Interviewer: The target is a bacterial archease domain-containing protein, possibly just one domain of it, and the binder is a nanobody.

Target: MTHDTYKYRFDESVPAQELEDTFMLAMLAVESLHGRSRVRMESRFNLDKARRTCVIDASTDVGSDLARIFTGFATKEYGERSVLIERSQPSGCACASKHRVAPAAEAGVAV

Starting nanobody: QVQLVESGGGLVQAGGSLRLSCAASRRDDSINAMAWFRQAPGKEREFVAKIYLRYNLTTYGDSVKGRFTISRDNAEYLVYLQMDSLKPEDTAVYYCAASFSYLGIYRPEEYQYWGQGTQVTVSS

The two are predicted to dock like this:
């Protein structure tokens, strides 16, 4: 089985409290789509507010929606220049993306 | 309605450790977060730590970061506060609290359920 992940690096200007709130708002949205139980069972992520990094496992519908919603919220709230995003997709099952969603993301801690 | 009961408080020397527990009387799926607050004599309640229950996402107050760890046990409906490297300024009544809110839950008014508190005293 291959991994589909989103990795985020936020600029130091993004307050840690706002980052937490943005992530939890995305989580609430995903819970509204899939239900609390499914999101609890299927969501896999690591949010490191001190390092301003986030990693989301997008291998499930829940994880994919969480990553897409969080990406949209974060880029709109902080601007595309304040966040670096890297998506890793399996090349055998889907096109591996060499093209980064701007801004670029660093390798992060996996969940 | 949910009742919260704290335990594990006591007297300890500076540099020592204590582990507080908070037991909920029943599960309430509307609760999104549980937290620890503390209140020293003559001071207002201070945020110590919180955990979003479904996701184990934790946040710590600056004065305890790196020394305290909040965690939970799903099977027991328990939340813990592991307190290491204790200092005399950690002396306070520690309160467990629970909130329905998702966002910005750092202030006591954002919490709907409260325990009675457990005393922690750190001697120099």
């Amino acid at each position: 089985m291959t991994h589909d992940t989103y990795k985020y690096r936020f600029d130091e200007s993004v307050p840690a409290q706002e980052l937490e709130d943005t992530f939890m708002l995305a989580m609430l949205a995903v819970e509204s789509l899939h239900g609390r139980s499914r999101v609890r069972m299927e969501s896999r992520f690591n949010l490191d507010k001190a390092r301003r990094t986030c990693v989301i496992d997008a291998s499930t519908d829940v994880g994919s929606d969480l990553a897409r919603i969080f990406t949209g919220f974060a880029t709109k709230e902080y601007g595309e220049r304040s966040v670096l995003i890297e998506r890793s997709q399996p090349s055998g099952c889907a096109c591996a993306s060499k093209h980064r969603v701007a801004p670029a993301a660093e390798a992060g801690v996996a969940v | 309605q949910v009742q919260l009961v704290e335990s594990g408080g006591g007297l300890v020397q500076a540099g020592g450790s204590l582990r507080l527990s908070c037991a909920a009387s029943r599960r309430d799926d509307s609760i999104n977060a549980m937290a620890w607050f503390r209140q020293a004599p003559g001071k207002e309640r201070e945020f110590v730590a919180k955990i979003y229950l479904r996701y184990n996402l934790t946040t710590y107050g600056d004065s305890v970061k790196g020394r305290f760890t909040i965690s939970r046990d799903n099977a027991e409906y328990l939340v813990y506060l592991q307190m290491d490297s204790l200092k005399p300024e950690d002396t306070a009544v520690y309160y467990c609290a629970a909130s329905f809110s998702y966002l910005g839950i750092y202030r006591p008014e954002e919490y709907q359920y409260w325990g009675q508190g457990t005393q922690v005293t750190v001697s120099s």

Where do they meet?

Designer: At a mostly helical site, where the target's nonpolar M24, M27, L28 and F45 lie among acidic E20, D21 and E31 and basic R36, R40 and K49. Numbering runs sequentially along each chain, not by an antibody scheme. All structures and effects on binding here are computed, not measured.

Interviewer: What does Y55G/Y102A/L103Q do to the nanobody?

Designer: Y55 in CDR2 and Y102 in CDR3 hydrogen-bond to target E31 and, with L103, surround target M24. Predicted binding is sharply reduced, with no reliable pose. Losing both rings probably strips away packing.

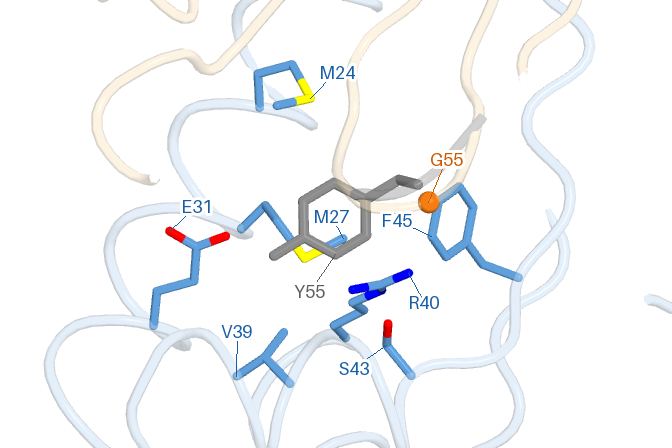
Y55G overlaid on the earlier pose, with the old side chain gray, the new orange, and target M24, M27, E31, V39, R40, S43 and F45 blue. In every panel, a dashed line is a polar contact in that particular model; some don't hold up in repeat predictions, and the text doesn't count them.

Interviewer: And Y106L, in CDR3?

Designer: Y106 rests against target Q17 and hydrogen-bonds to E20. The mutation is expected to hurt, perhaps because leucine cannot make that bond.

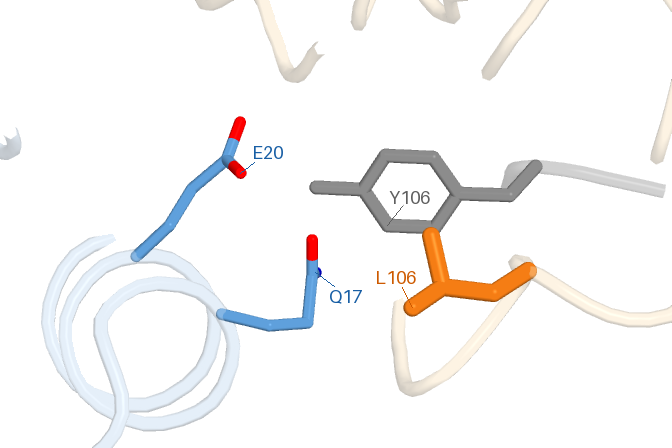
Y106L beside target Q17 and E20.

Interviewer: What about L103M?

Designer: L103 contacts target D21 and M24. The calculation strongly disfavors methionine. No dependable pose emerges, but leucine's branched shape may matter.

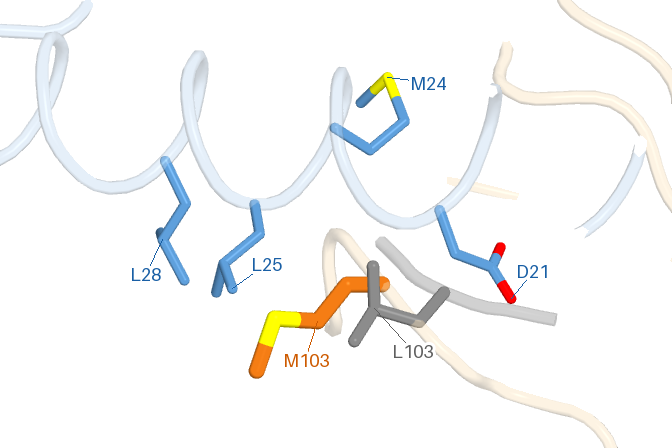
L103M with target D21, M24, L25 and L28.

Interviewer: How does D29W fare, in CDR1?

Designer: D29 makes a backbone hydrogen bond with target R36. Tryptophan is predicted to impair binding, which that backbone contact alone doesn't explain.

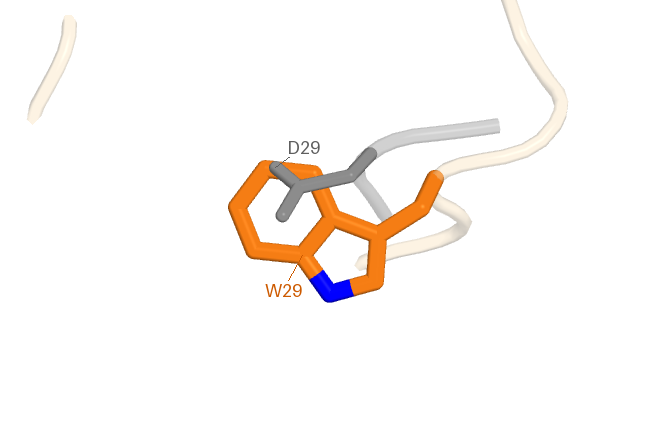
D29W, with no target residue near enough to draw.

Interviewer: And D29H?

Designer: Starting from the same contact with target R36, predicted binding is reduced. Both replacements remove a negative charge, which may suit this basic patch.

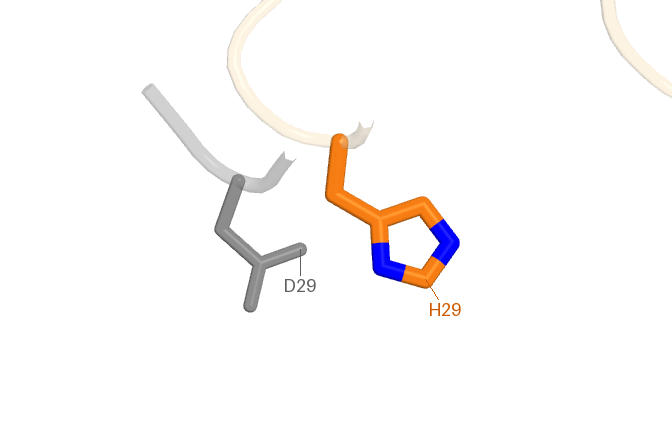
D29H, without target residues in drawing range.

Interviewer: What happens with L57F/L103F/Y106I?

Designer: L57 in CDR2 touches target L47, L103 meets D21 and M24, and Y106 meets Q17 and E20. This mutant is much less likely to bind, by the model. Crowding by the new rings is possible, though no mutation can be singled out.

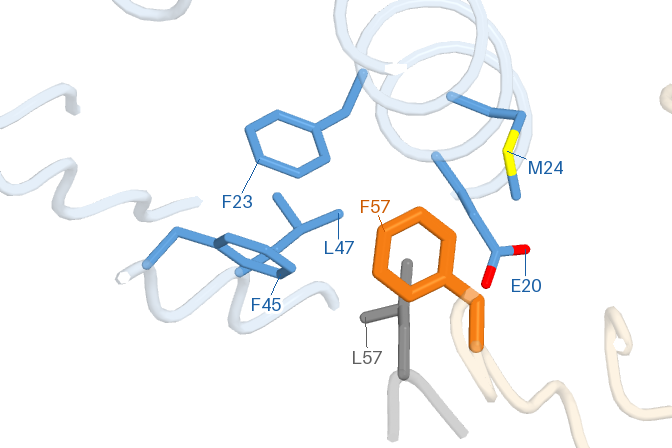
L57F among target E20, F23, M24, F45 and L47.

Interviewer: And Y55F/Y102D/L103Q?

Designer: All three original residues touch target M24, and both tyrosines bond to E31. The combination is heavily disfavored by the calculation. Both hydroxyls disappear, and aspartate might repel target E31.

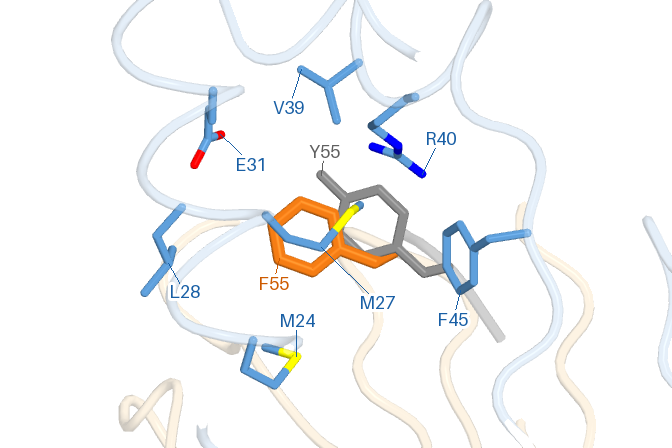
Y55F with target residues including M24, M27 and E31.

Interviewer: What about Y102I/G104N/Y106R?

Designer: These CDR3 positions hydrogen-bond to target E31, D21 and E20 respectively, G104 through a backbone bond. Predicted binding falls steeply. The pose is uncertain, but losing two rings and a flexible glycine could unsettle the loop.

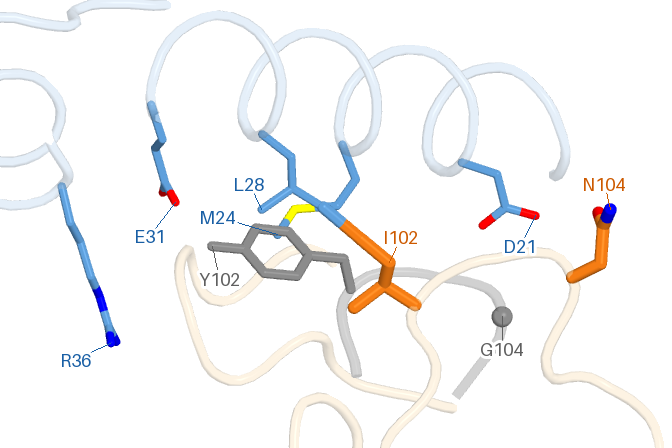
Y102I and G104N near target D21, M24, L28, E31 and R36.

Interviewer: How about S30K/Y52D/T59S?

Designer: Binder S30 grazes target R36, Y52 lies against M24, and T59 hydrogen-bonds to E20 and K49. The set is expected to hurt. Lysine near arginine and aspartate against methionine both look like poor matches.

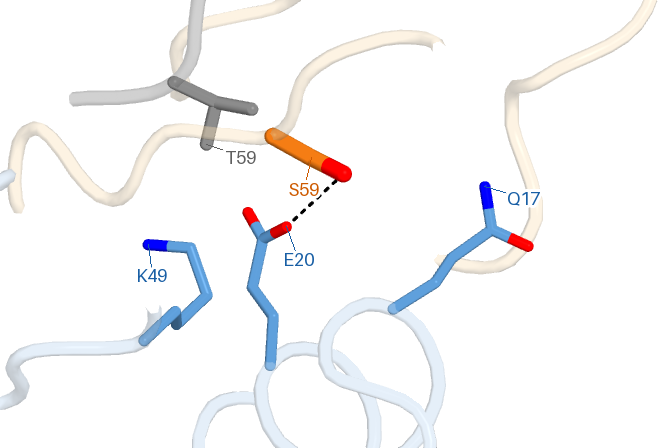
T59S beside target Q17, E20 and K49.

Interviewer: And Y106N?

Designer: It replaces the tyrosine contacting target Q17 and E20, and is predicted to impair binding severely. Asparagine is probably too short for tyrosine's hydrogen bond and offers less packing than leucine.

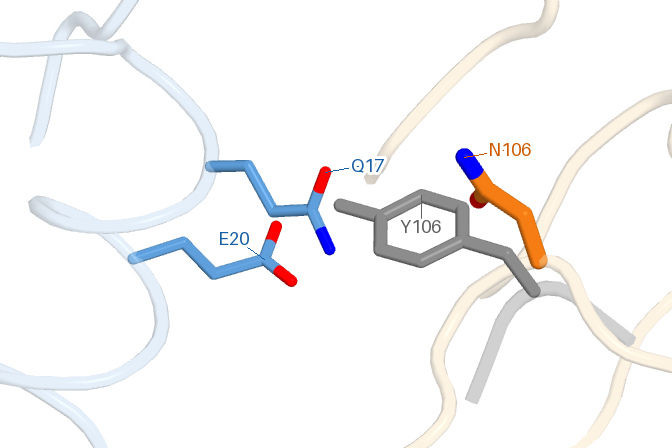
Y106N placed on the earlier pose, with target Q17 and E20.

Interviewer: What does Y52H/Y55W/Y106F do?

Designer: Y52 and Y55 cover target M24, while Y55 bonds to target E31 and Y106 to E20. Predicted binding is greatly reduced. Aromatic character alone seems insufficient; ring size and hydroxyl placement may count too.

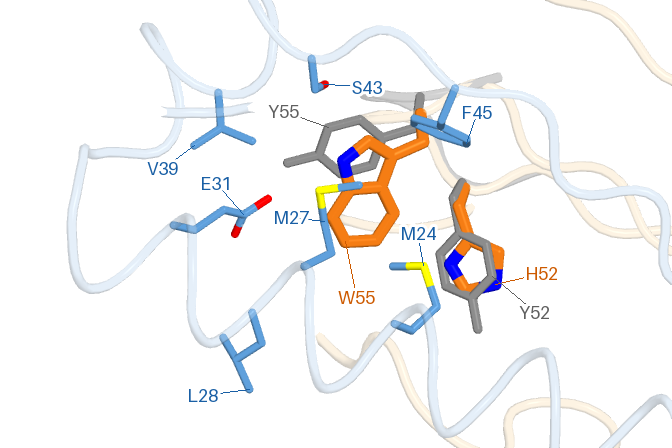
Y55W and Y52H on the earlier pose, with target residues including M24, E31 and F45.

Interviewer: And L53I, in CDR2?

Designer: L53 has no consistent target contact. The mutation is predicted to improve binding, and this mutant replaces the starting design as the current lead. Isoleucine makes no lasting contact either, so the contacts don't explain the gain.

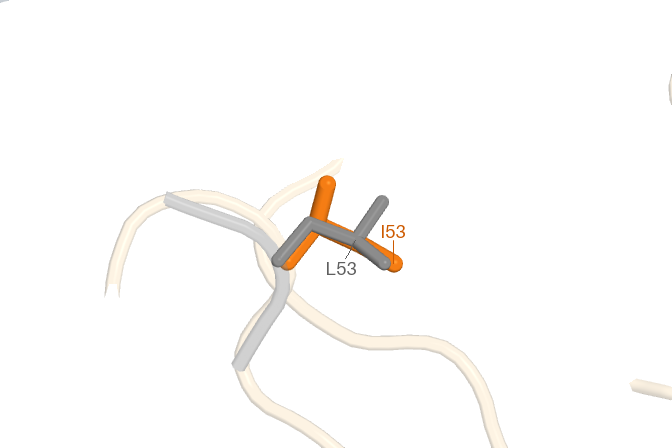
L53I, with no target residue close enough to show.

Interviewer: What about Y52N/Y102K/Y106T on that background?

Designer: Y52 now touches target E20 and M24, Y102 meets M24, L28 and E31, and Y106 meets Q17 and E20. The model makes this mutant far less likely to bind, plausibly because three broad packing surfaces vanish together.

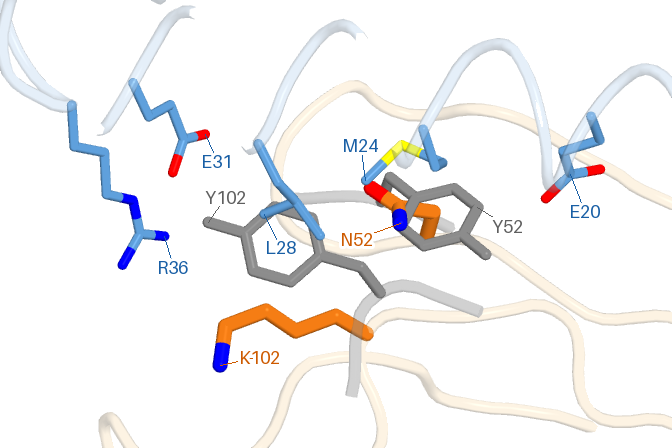
Y102K and Y52N with target E20, M24, L28, E31 and R36.

Interviewer: And Y55V?

Designer: Y55 nestles among target M24, M27, V39 and F45 while bonding to E31. Valine is strongly disfavored by the calculation. This isolates position 55, suggesting that a small hydrophobic residue cannot replace tyrosine's reach and hydroxyl.

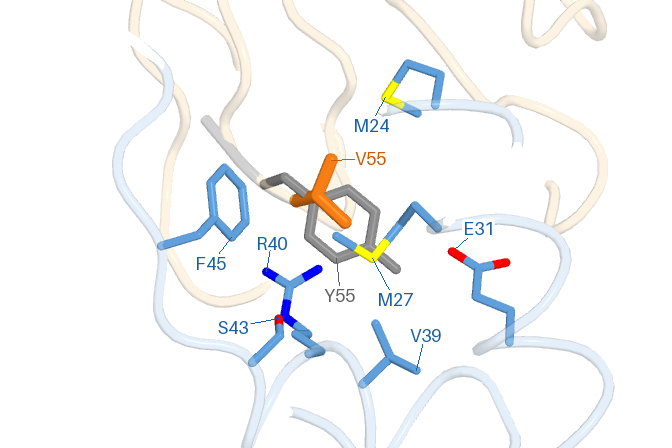
Y55V amid target residues including M24, M27, E31, V39 and F45.

Interviewer: How does R54Y fare?

Designer: R54 in CDR2 forms a salt bridge with target E31 but also presses against positively charged R36. Predicted binding is improved, so R54Y joins L53I in the current lead. Binder Y54 and Y55 now lean on target R40, and D29 gains a backbone hydrogen bond to it. Target R40 loses both its salt bridge with binder E76 and its proximity to binder R72. Better packing and less repulsion probably outweigh the lost bridges.

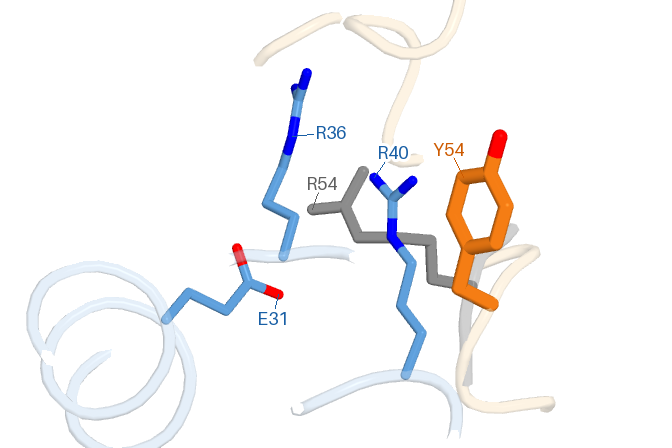
R54Y beside target E31, R36 and R40.

Interviewer: What about N56G/Y106L/E109G?

Designer: N56 in CDR2 and E109 in CDR3 lack persistent target contacts; Y106 engages target Q17 and E20. The calculation favors this mutant, and all three mutations enter the current lead. L106 keeps the contact with target Q17 but loses the E20 bond. Since Y106L alone is disfavored in the starting design, the glycines or the previously adopted mutations may compensate, perhaps by altering loop shape.

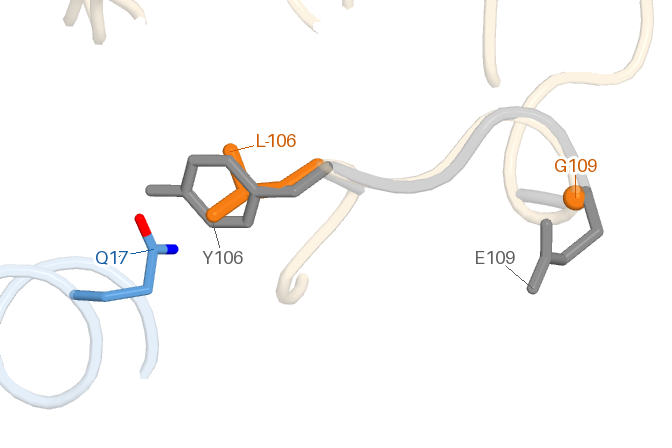
Y106L and E109G near target Q17, with the old binder overlaid on the new pose.

Interviewer: And Y54D/L57W/G104Y?

Designer: Y54 touches target R40, L57 now sits against F23, M24, F45 and L47, and G104 has its backbone bond with D21. These mutations are expected to hurt badly. Without a trustworthy pose, crowding at 57 and 104 and lost packing at 54 remain guesses.

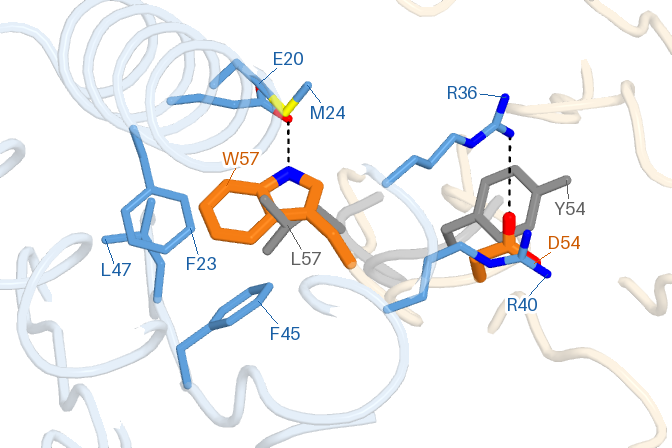
L57W and Y54D with target residues including F23, M24, R40, F45 and L47.

Interviewer: What does T59I do?

Designer: T59 in CDR2 hydrogen-bonds to target E20 and K49. Predicted binding drops sharply. Isoleucine keeps the branching but lacks the hydroxyl, so it probably leaves those charged groups beside a nonpolar surface.

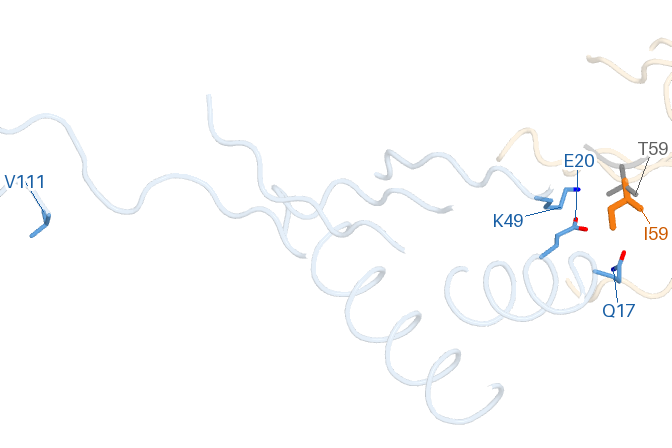
T59I with target Q17, E20, K49 and V111.

Interviewer: Which design comes out best overall?

Designer: The one carrying L53I/R54Y/N56G/Y106L/E109G. Its predicted binding is greatly improved over the start, and its interface is confidently modelled.

Its sequence: QVQLVESGGGLVQAGGSLRLSCAASRRDDSINAMAWFRQAPGKEREFVAKIYIYYGLTTYGDSVKGRFTISRDNAEYLVYLQMDSLKPEDTAVYYCAASFSYLGILRPGEYQYWGQGTQVTVSS

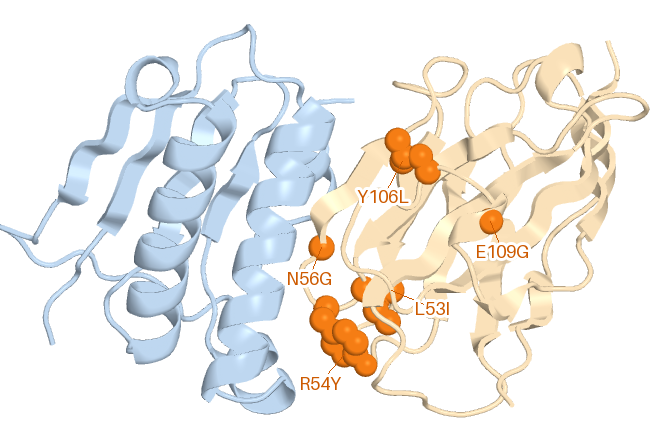
The final complex, with the target pale blue, the binder pale orange, and side chains differing from the start as orange spheres.

Interviewer: So what does this target want from a binder?

Designer: The predictions favor close packing around target M24, edged by polar partners. The clearest preferences are binder Y55, filling the nonpolar patch and bonding to target E31; T59, whose hydroxyl suits target E20 and K49; and L103, which ends up against target D21 and L25.

Binder Y52, L57 and Y102 add packing and G104 a backbone bond, although these are only mutated in combinations. Binder K50 keeps a salt bridge with target E20. Near the target's arginines, the model prefers tyrosine to arginine at binder position 54, and aspartate to tryptophan or histidine at 29. It also favors isoleucine at 53, while leucine at 106 appears to depend on context.

The predictions argue against shrinking Y55, removing the hydroxyl at 59, putting asparagine at 106, or replacing several contact residues at once. Even a mild swap, like methionine at 103, can be costly in the model.